# Antibody Fv replacements against a bacterial type-4 uracil-DNA glycosylase

The Fv covered a surface of helices and loops on type-4 uracil-DNA glycosylase, a bacterial enzyme that removes uracil from DNA. This surface included an acidic helix, a stretch near the N-terminus with several basic side chains, and a proline-glycine loop. All structures and outcomes here were predicted computationally, and none has been checked by experiment.

Target: MWSSMKDELEAICKEVRNCTRCALAGTRTQALCGEGDPSSGVMLVAQAPGEREDEEGRMFVGPSGGVLNEVFARIGVNRGKIYMTNLVKCMLPGYRRPRQQEIAECSRYLEKEMEVVNPKLLVPLGFYAIRYLFNRFGLHLPPKAEFSSLYGRVFHVQGRVILPLRHPTAALYNKSVLPQMVDTYRGIKTFLEGGL

Starting Fv: VH: QVQLQQPGAELVKPGASVKLSCKASGYTFTDYNMHWVKQRPGRGLEWIGRIKPSLGTAKYNEKFKSKATLTVDKPSSTAYMQLSSLTSEDSAVYYCARKSDGPGTGLAYWGQGTTVTVSS VL: QAVVTQESALTTSPGETVTLTCRSSTGAVADDHLANWVQEKPDHLFTGLIGGTSNRFPGVPARFSGSLIGNKAALTITGAQTEDEAIYFCALQEEIVFVFGGGTKLTVL

This is the structural model for those sequences.
Amino acid sequence: MWSSMKDELEAICKEVRNCTRCALAGTRTQALCGEGDPSSGVMLVAQAPGEREDEEGRMFVGPSGGVLNEVFARIGVNRGKIYMTNLVKCMLPGYRRPRQQEIAECSRYLEKEMEVVNPKLLVPLGFYAIRYLFNRFGLHLPPKAEFSSLYGRVFHVQGRVILPLRHPTAALYNKSVLPQMVDTYRGIKTFLEGGL
Amino acid sequence: QVQLQQPGAELVKPGASVKLSCKASGYTFTDYNMHWVKQRPGRGLEWIGRIKPSLGTAKYNEKFKSKATLTVDKPSSTAYMQLSSLTSEDSAVYYCARKSDGPGTGLAYWGQGTTVTVSS
Amino acid sequence: QAVVTQESALTTSPGETVTLTCRSSTGAVADDHLANWVQEKPDHLFTGLIGGTSNRFPGVPARFSGSLIGNKAALTITGAQTEDEAIYFCALQEEIVFVFGGGTKLTVL
């Protein structure tokens, strides 16, 4: 069973690395595959690779990765024990927002990853990942002014849990949000201990 | 229009260094990696490496790690390749090239090349 | 290190269909690489034709197409023109690394 799941994820990764479905293939250095332990039942879904991730080919190795590592250390979670991936597998040049067509083309890989991993806990990080998964599972997205009220709340749907969280980039430029992030990210540890 | 402008020729002495330029226009310079390719007499092409202008970081074909150094100047949208400790083996045409704009990947846009001649 | 092999020379005539091939020493092209095709005309004039194995770059004539045939990448020129006389290089791309073939000299008589 474990070897079959890893083989299926490696096949998806090969498709991702060789993808030419949208214009981001021209501006990327390389596309990023998901990484981490797919057996934990937890899937973390970020938005897209940053500049350093694009260069190095690994998730969360730039400044936002430093924030993620600090938060995980403070909540006692080993990030290597959870599966992490992106909604958009290729870097967005100039830190621009992803286009709807880019999300539509690239989300096919996330759908395959969810089918293979079958996570009990889905953790979208930031607006685009949250919007995608809420729409995917028929959850109501609140108005823009109320969006931050989602962070840390637990949503039970179709036998799964969705835990929307603030993207680590938020604490990169505003350290005052870090305590709130630690509090809301504890939901991941609670799940791993049998909660939620 | 994407254009990659290179000088036509450089004549250099053995043991010296040369710095080749590639001036980009018609696109956002920092959005695309710049690649460098060597063509020797006898028709071969060799990929030297590429540079990511937004970070200034480069990756090299192992064969060229001790020979070539890639840099950029963002304000002038210019990529550079310095070749050090020149020998007759370095006499070649050197191209800069950039990937396509669209969904395909591949080196769509090429400079006209700089012919480097190493002579005593 | 992969070795990329191409025909050294091919001859065709105007209006005929010709296919150039590109093979990797490490296995099937579809499994490990994206194939790219570049045309060299006299005085070192390089133009990209095909990337991502089958994606024609903007401005490239429709007679050029890229595909996979068995374990090889292929460049097909349907209805060759005299101006297609050139050297054609295959480059196999694995993520950020390119490996070039030796080039095929196409003569159009």
């Amino acid at each position: 069973m474990w070897s079959s799941m890893k083989d299926e994820l490696e096949a998806i990764c090969k498709e991702v690395r060789n993808c030419t479905r949208c214009a981001l293939a021209g501006t990327r250095t390389q596309a990023l595959c998901g990484e981490g332990d797919p057996s934990s039942g937890v899937m973390l879904v970020a938005q897209a690779p940053g500049e350093r991730e694009d260069e190095e080919g690994r998730m969360f190795v730039g400044p936002s990765g430093g924030v993620l590592n600090e938060v995980f250390a403070r909540i006692g979670v080993n990030r290597g024990k959870i599966y992490m991936t992106n909604l958009v597998k290729c870097m967005l040049p100039g830190y621009r927002r992803p286009r709807q067509q880019e999300i539509a083309e690239c989300s096919r890989y996330l759908e395959k990853e969810m089918e293979v991993v079958n996570p009990k806990l889905l953790v979208p990080l930031g607006f685009y990942a949250i919007r995608y998964l809420f729409n995917r599972f028929g959850l109501h997205l609140p108005p823009k002014a109320e969006f931050s009220s989602l962070y840390g709340r637990v949503f039970h749907v179709q036998g799964r849990v969705i835990l929307p969280l603030r993207h680590p980039t938020a604490a990169l430029y505003n350290k005052s949000v870090l305590p709130q992030m630690v509090d809301t990210y504890r939901g991941i540890k609670t799940f791993l201990e049998g909660g939620l | 229009q994407v254009q990659l402008q290179q000088p036509g020729a450089e004549l250099v002495k053995p043991g010296a260094s040369v710095k080749l330029s590639c001036k980009a226009s018609g696109y956002t310079f920092t959005d695309y990696n710049m690649h460098w390719v060597k063509q020797r007499p006898g028709r071969g092409l060799e990929w030297i490496g590429r540079i990511k202008p937004s970070l200034g970081t480069a990756k090299y074909n192992e064969k060229f790690k001790s020979k070539a150094t890639l840099t950029v100047d963002k304000p002038s949208s210019t990529a550079y390749m310095q070749l050090s400790s020149l020998t007759s083996e370095d006499s070649a045409v050197y191209y800069c090239a950039r990937k396509s704009d669209g969904p395909g990947t591949g080196l769509a846009y090429w400079g006209q090349g700089t012919t480097v001649t190493v002579s005593s | 290190q992969a070795v990329v092999t191409q025909e050294s020379a091919l001859t065709t005539s105007p209006g005929e269909t010709v296919t150039l091939t590109c093979r990797s020493s490490t296995g099937a092209v579809a499994d490990d690489h994206l194939a790219n095709w570049v045309q060299e005309k006299p005085d070192h004039l390089f133009t990209g034709l095909i990337g991502g194995t089958s994606n024609r770059f903007p401005g490239v004539p429709a007679r050029f197409s890229g595909s996979l045939i068995g374990n090889k990448a292929a460049l097909t020129i349907t209805g060759a023109q005299t101006e297609d006389e050139a050297i054609y290089f295959c480059a196999l791309q694995e993520e950020i690394v390119f490996v070039f073939g030796g080039g095929t000299k196409l003569t159009v008589l």

Numbering is sequential along each chain, with no antibody scheme applied. Binder residues are marked VH or VL, and unmarked residues belong to the target.

At the start, CDR-H2 faced the acidic helix, with salt bridges from VH R50 to E55 and from VH K52 to E51 and D54. CDR-H1 met G26, T27, T29 and P93, CDR-H3 lay along T20 to R28, and the VL loops reached R17, N18 and T29. Each mutant was made from the best design so far and compared with it.

1. Given VH D31->F, VH T105->D, VL D31->T and VL E94->D, the model expected improved binding. VH F31 extended the old contact with P93 to G94, where the lack of a side chain can let a ring lie close. VH D105 traded packing against T20 for a salt bridge with R28. Neither new VL residue made a steady contact, so the VH pair was the likelier cause, though neither was tested alone. All four were carried forward.

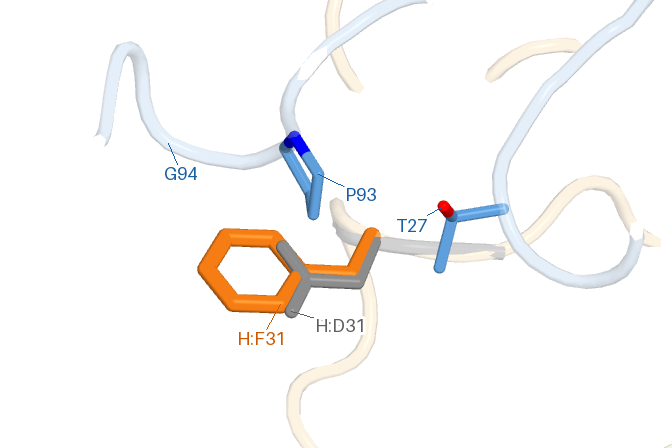
VH D31->F beside T27, P93 and G94, with the old side chain gray, the new one orange and target residues blue. In every panel, a dashed line is a polar contact in that particular model; the text counts only contacts that most of the models share.

2. The mutant with VH S100->L and VL D32->Y was predicted to fall far short of the best design so far. VH S100 had only grazed G26, and VL D32 had grazed K14 and N18. Larger side chains may not have fitted, but the model gave no reliable pose to confirm this.

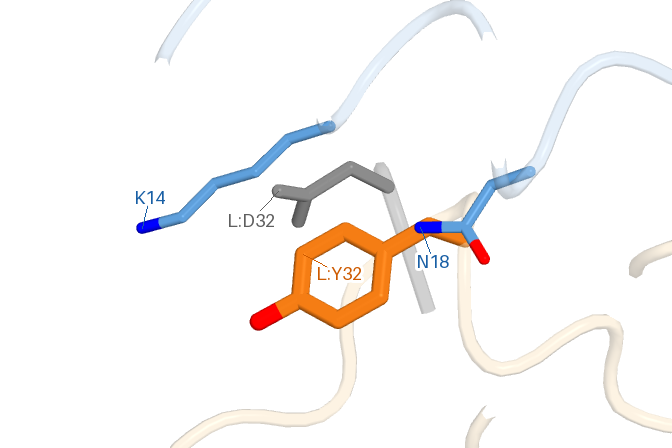
VL D32->Y near K14 and N18, overlaid on the earlier pose.

3. With VL L34->I and VL Q93->K, predicted affinity increased. VL I34 rested against N18 and T20 as the leucine had, while VL K93 brushed T29 from a position that had lacked a steady contact. VH K52 stopped packing against E55. These small changes did not explain the gain. Both replacements were kept.

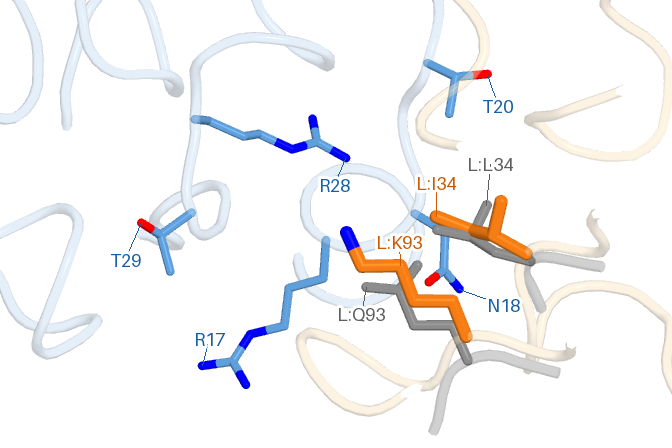
VL L34->I and VL Q93->K with N18, T20, R28 and T29.

4. Given VH K52->H and VH D105->F, the model expected greatly diminished binding and could not place the Fv with confidence. The old residues had formed salt bridges with E51, D54 and R28. A shorter, mostly neutral histidine and an uncharged phenylalanine probably could not stand in for them.

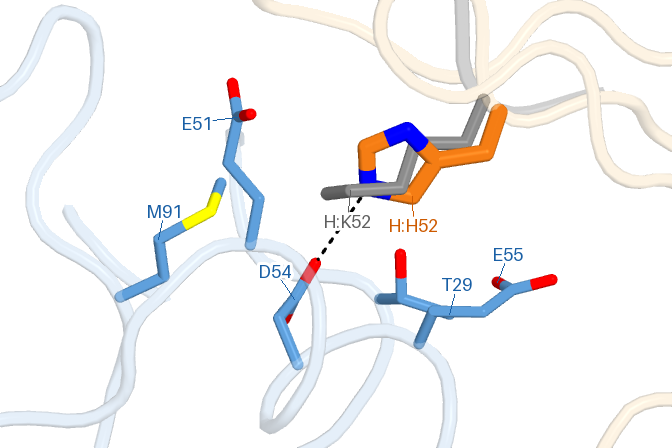
VH K52->H near E51, D54 and E55.

5. The mutant with VH Y32->G, VH S54->N, VH K99->L and VL E95->S was predicted to underperform by a wide margin, and its pose was uncertain. Glycine removed the ring that had covered G26 and T27, and leucine could not supply the lysine's hydrogen bonds to the A25 and R28 backbone. The bond from VH S54 to E51 was also at risk, whereas VL E95 had by then only skimmed R17.

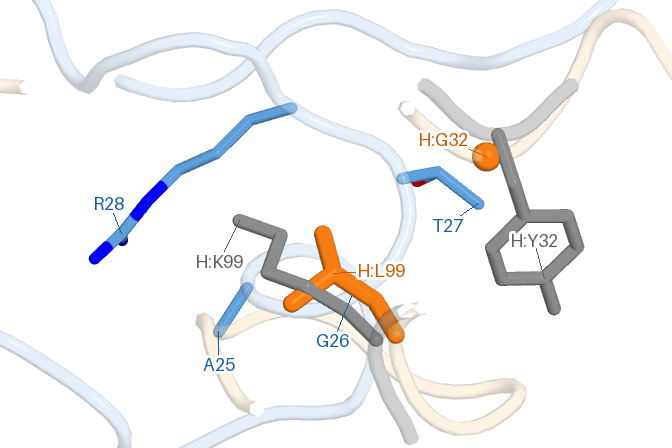
VH K99->L and VH Y32->G along A25 to R28, overlaid on the earlier pose.

6. With VH F31->W, VH N33->R, VH K52->S and VH L55->Q, predicted affinity dropped steeply, and no dependable complex emerged. Serine removed the charge that had paired with E51 and D54. The other replacements altered the residues that had packed against P93 and G94, hydrogen-bonded to T29, and lain across E51, R52 and E55.

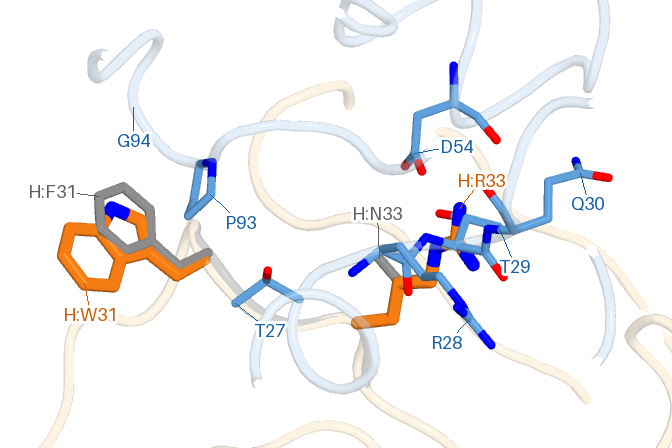
VH N33->R and VH F31->W near T29, P93 and G94, overlaid on the earlier pose.

7. Given VH S100->A and VH D101->Y, the model expected essentially unaltered binding. Alanine grazed G26 as serine had. Tyrosine turned a faint contact with A23 into packing and hydrogen-bonded to the target's R99, while VH K52 regained its contact with E55. The added contacts brought no clear benefit, and the mutant was not kept.

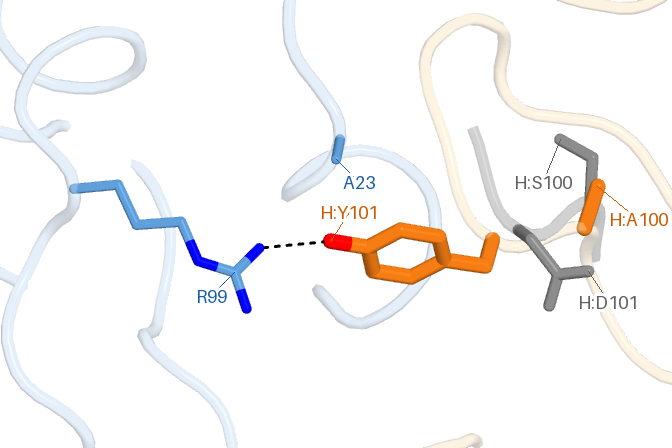
VH D101->Y and VH S100->A with target A23 and R99.

8. The mutant with VH Y32->F, VH D105->G, VL I34->R and VL I96->N was predicted to trail far behind the best design so far. VH F32 kept T27 but lost G26, VL N96 lost the isoleucine's packing against Q30, and VH K52 lost its salt bridge with E51. R28 lost its acidic partner and now had VL R34 nearby, which probably added repulsion.

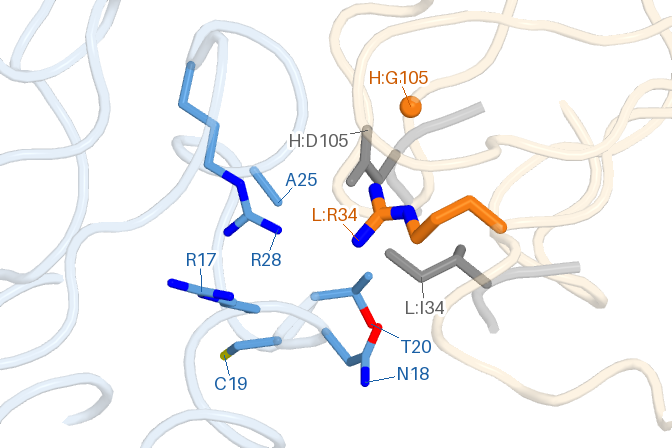
VL I34->R and VH D105->G near N18, T20 and R28.

9. With VH F31->I, VH K99->E, VH D101->N and VH G102->Y, computed affinity fell sharply, leaving the pose unresolved. Glutamate could not donate the lysine's hydrogen bonds to the target backbone, and tyrosine may have crowded A23 and G26, which the glycine had just reached. The ring over P93 and G94 was also gone.

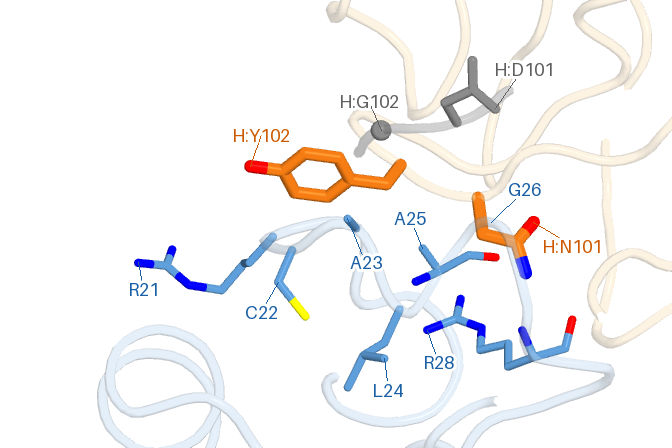
VH G102->Y and VH D101->N near A23 and G26, overlaid on the earlier pose.

10. Given VH Y32->R, VH N33->Q, VH T57->A and VH P103->S, the model expected much weaker binding and found no convincing pose. Alanine lacked the hydroxyl that had bonded to E55. The other replacements may have disturbed the hydrogen bond to T29 and the packing against G26, T27 and C22.

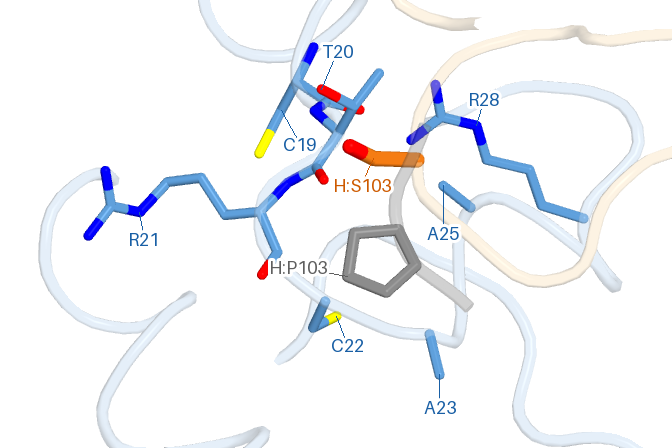
VH P103->S near T20, C22 and A23, overlaid on the earlier pose.

11. The mutant with VH N33->H, VH D105->S, VL I96->T and VL V97->T was predicted to underperform heavily. Histidine preserved the hydrogen bond to T29 and added packing, but serine gave up the R28 salt bridge and VL T96 hardly reached Q30. VL position 97 still made no steady contact. VH K99 also lost its bond to the R28 backbone, and VH L55 its contact with R52, suggesting a broader loosening.

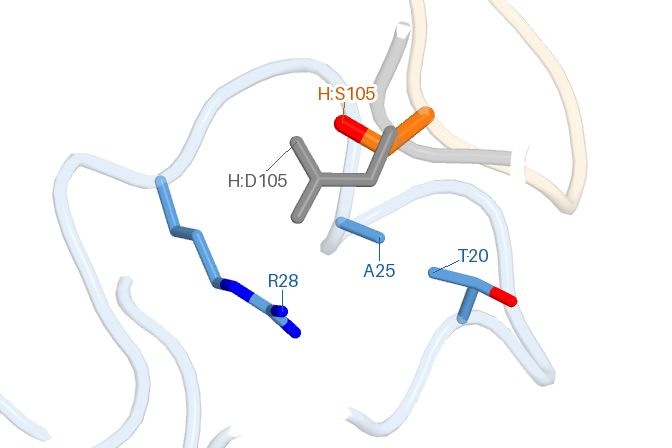
VH D105->S with T20, A25 and R28.

12. With VH K99->R, VH G102->N, VH P103->V and VL I96->W, expected affinity decreased greatly, and the Fv could not be reliably placed. Arginine kept the lysine's charge, but its broader tip may not have suited the A25 and R28 backbone. Added bulk near A23 and Q30, or loss of the rigid proline against C22, could equally have been responsible.

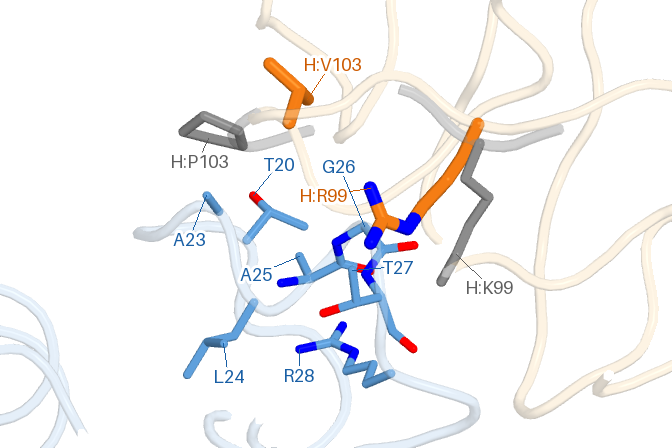
VH K99->R and VH P103->V near T20, A25 and R28, overlaid on the earlier pose.

13. Given VH Y32->S and VH P103->M, the model expected diminished binding. Methionine kept the contact with C22 and added R21, but serine only brushed G26 where tyrosine had covered G26 and T27. Losing the aromatic ring, or the proline's stiffness, apparently outweighed the new packing.

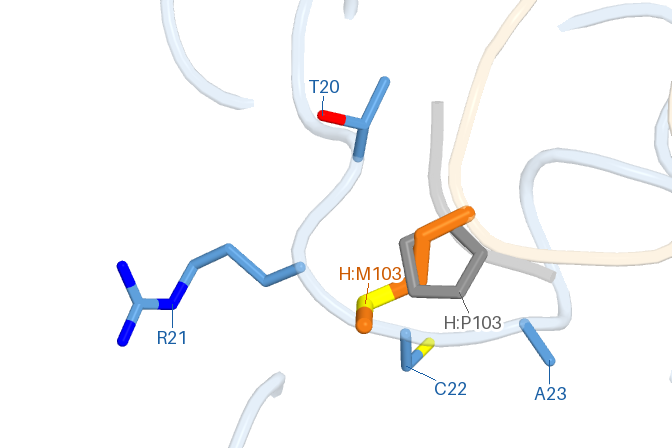
VH P103->M beside R21 and C22.

14. The mutant with VH Y32->N and VL D32->Q was predicted to bind far less well than the best design so far. VH N32 exchanged the ring's packing for a hydrogen bond to the G26 backbone. VL D32 had by this stage formed a salt bridge with K14, which neutral glutamine could not keep. VL I96 also lost its packing against Q30.

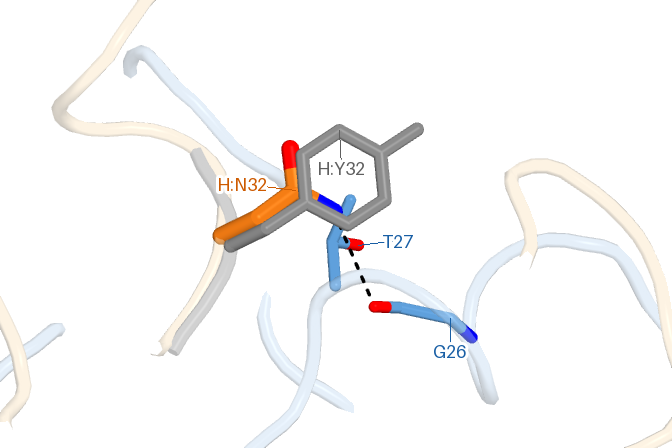
VH Y32->N beside G26 and T27.

15. With VH Y32->Q, VH K99->N, VH D105->M and VL N55->S, predicted affinity decreased. VH Q32 only grazed T27, VH N99 kept G26 but lost the backbone bonds, and VL S55 lost a faint contact with T20. VH M105 packed against T20 and A25 in place of the R28 salt bridge. The pose shifted: VH F31 left P93 for R96, VH N33 switched from T29 to the G26 and T27 backbone, and VH R50 lost its bridge with E55. The new contacts seemingly did not compensate.

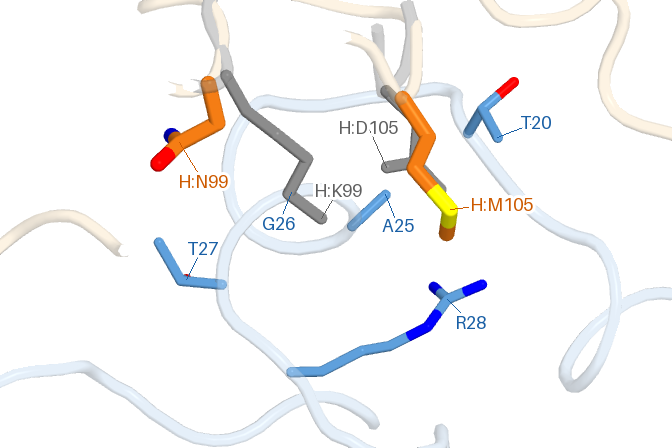
VH K99->N and VH D105->M near T20, A25, G26 and R28, with the old binder overlaid on the new pose.

16. Given VH S54->L, VH L55->I, VH G104->K and VH D105->V, the model expected severely diminished binding and settled on no pose. Hydrophobic side chains replaced polar partners of E51 and R28, probably at a cost. Isoleucine also changed the shape presented to the acidic helix, and lysine added bulk and charge near T20.

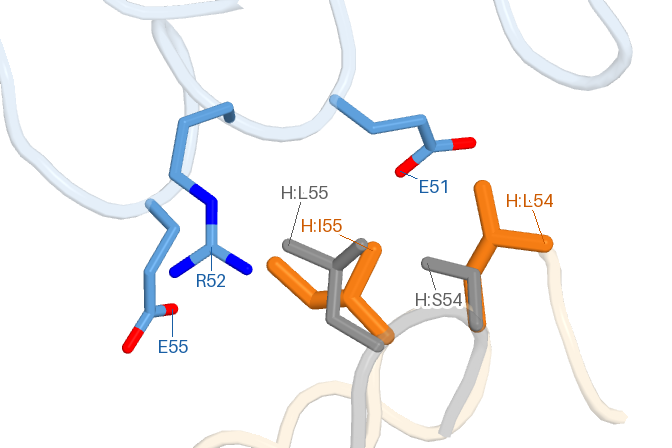
VH L55->I and VH S54->L near E51, R52 and E55, overlaid on the earlier pose.

17. The mutant with VH F31->M, VH D101->A, VL T31->N and VL D32->E was predicted to be far weaker than the best design so far. Methionine kept P93 but lost G94, and alanine grazed A23 as aspartate had. VL N31 lost a backbone hydrogen bond to N18, but VL E32 made one and kept the K14 salt bridge. The contacts did not account for so large a drop.

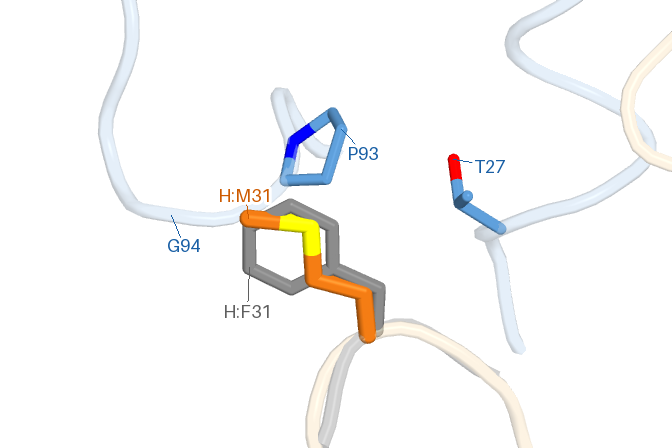
VH F31->M beside T27, P93 and G94.

Mutant 3 was the best design overall, with a confidently modelled interface and better predicted binding than the start. It carried VH D31->F, VH T105->D, VL D31->T, VL L34->I, VL Q93->K and VL E94->D.

Final Fv: VH: QVQLQQPGAELVKPGASVKLSCKASGYTFTFYNMHWVKQRPGRGLEWIGRIKPSLGTAKYNEKFKSKATLTVDKPSSTAYMQLSSLTSEDSAVYYCARKSDGPGDGLAYWGQGTTVTVSS VL: QAVVTQESALTTSPGETVTLTCRSSTGAVATDHIANWVQEKPDHLFTGLIGGTSNRFPGVPARFSGSLIGNKAALTITGAQTEDEAIYFCALKDEIVFVFGGGTKLTVL

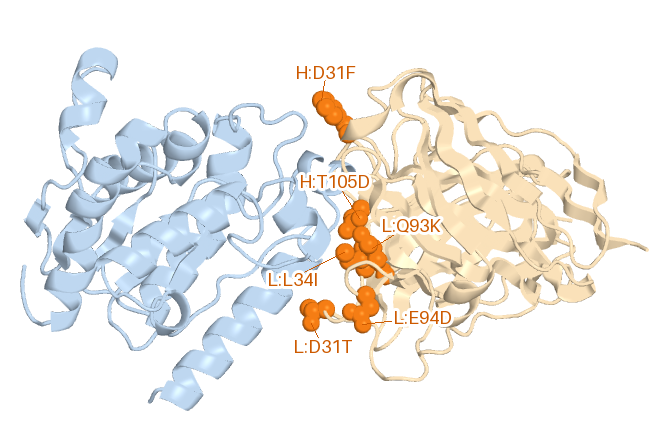
The final complex, with the target pale blue, the binder pale orange and side chains that differ from the start as orange spheres.

Because replacements always came in groups, the preference at any single position remained an inference. The predictions favored matched charges: basic VH R50 and VH K52 against the acidic helix, and acidic VH D105 and VL D32 against R28 and K14. They favored aromatic rings at VH 31 and VH 32, over P93-G94 and G26-T27, and nonpolar packing from VH L55, VH P103, VL I34 and VL I96. Small polar side chains at VH 33, VH 54 and VH 57 supplied hydrogen bonds, as did lysine at VH 99. The predictions argued against removing the salt-bridge charges, placing an arginine beside R28, giving up the VH Y32 ring, or adding bulk at VH S100, VH G102 and VH G104.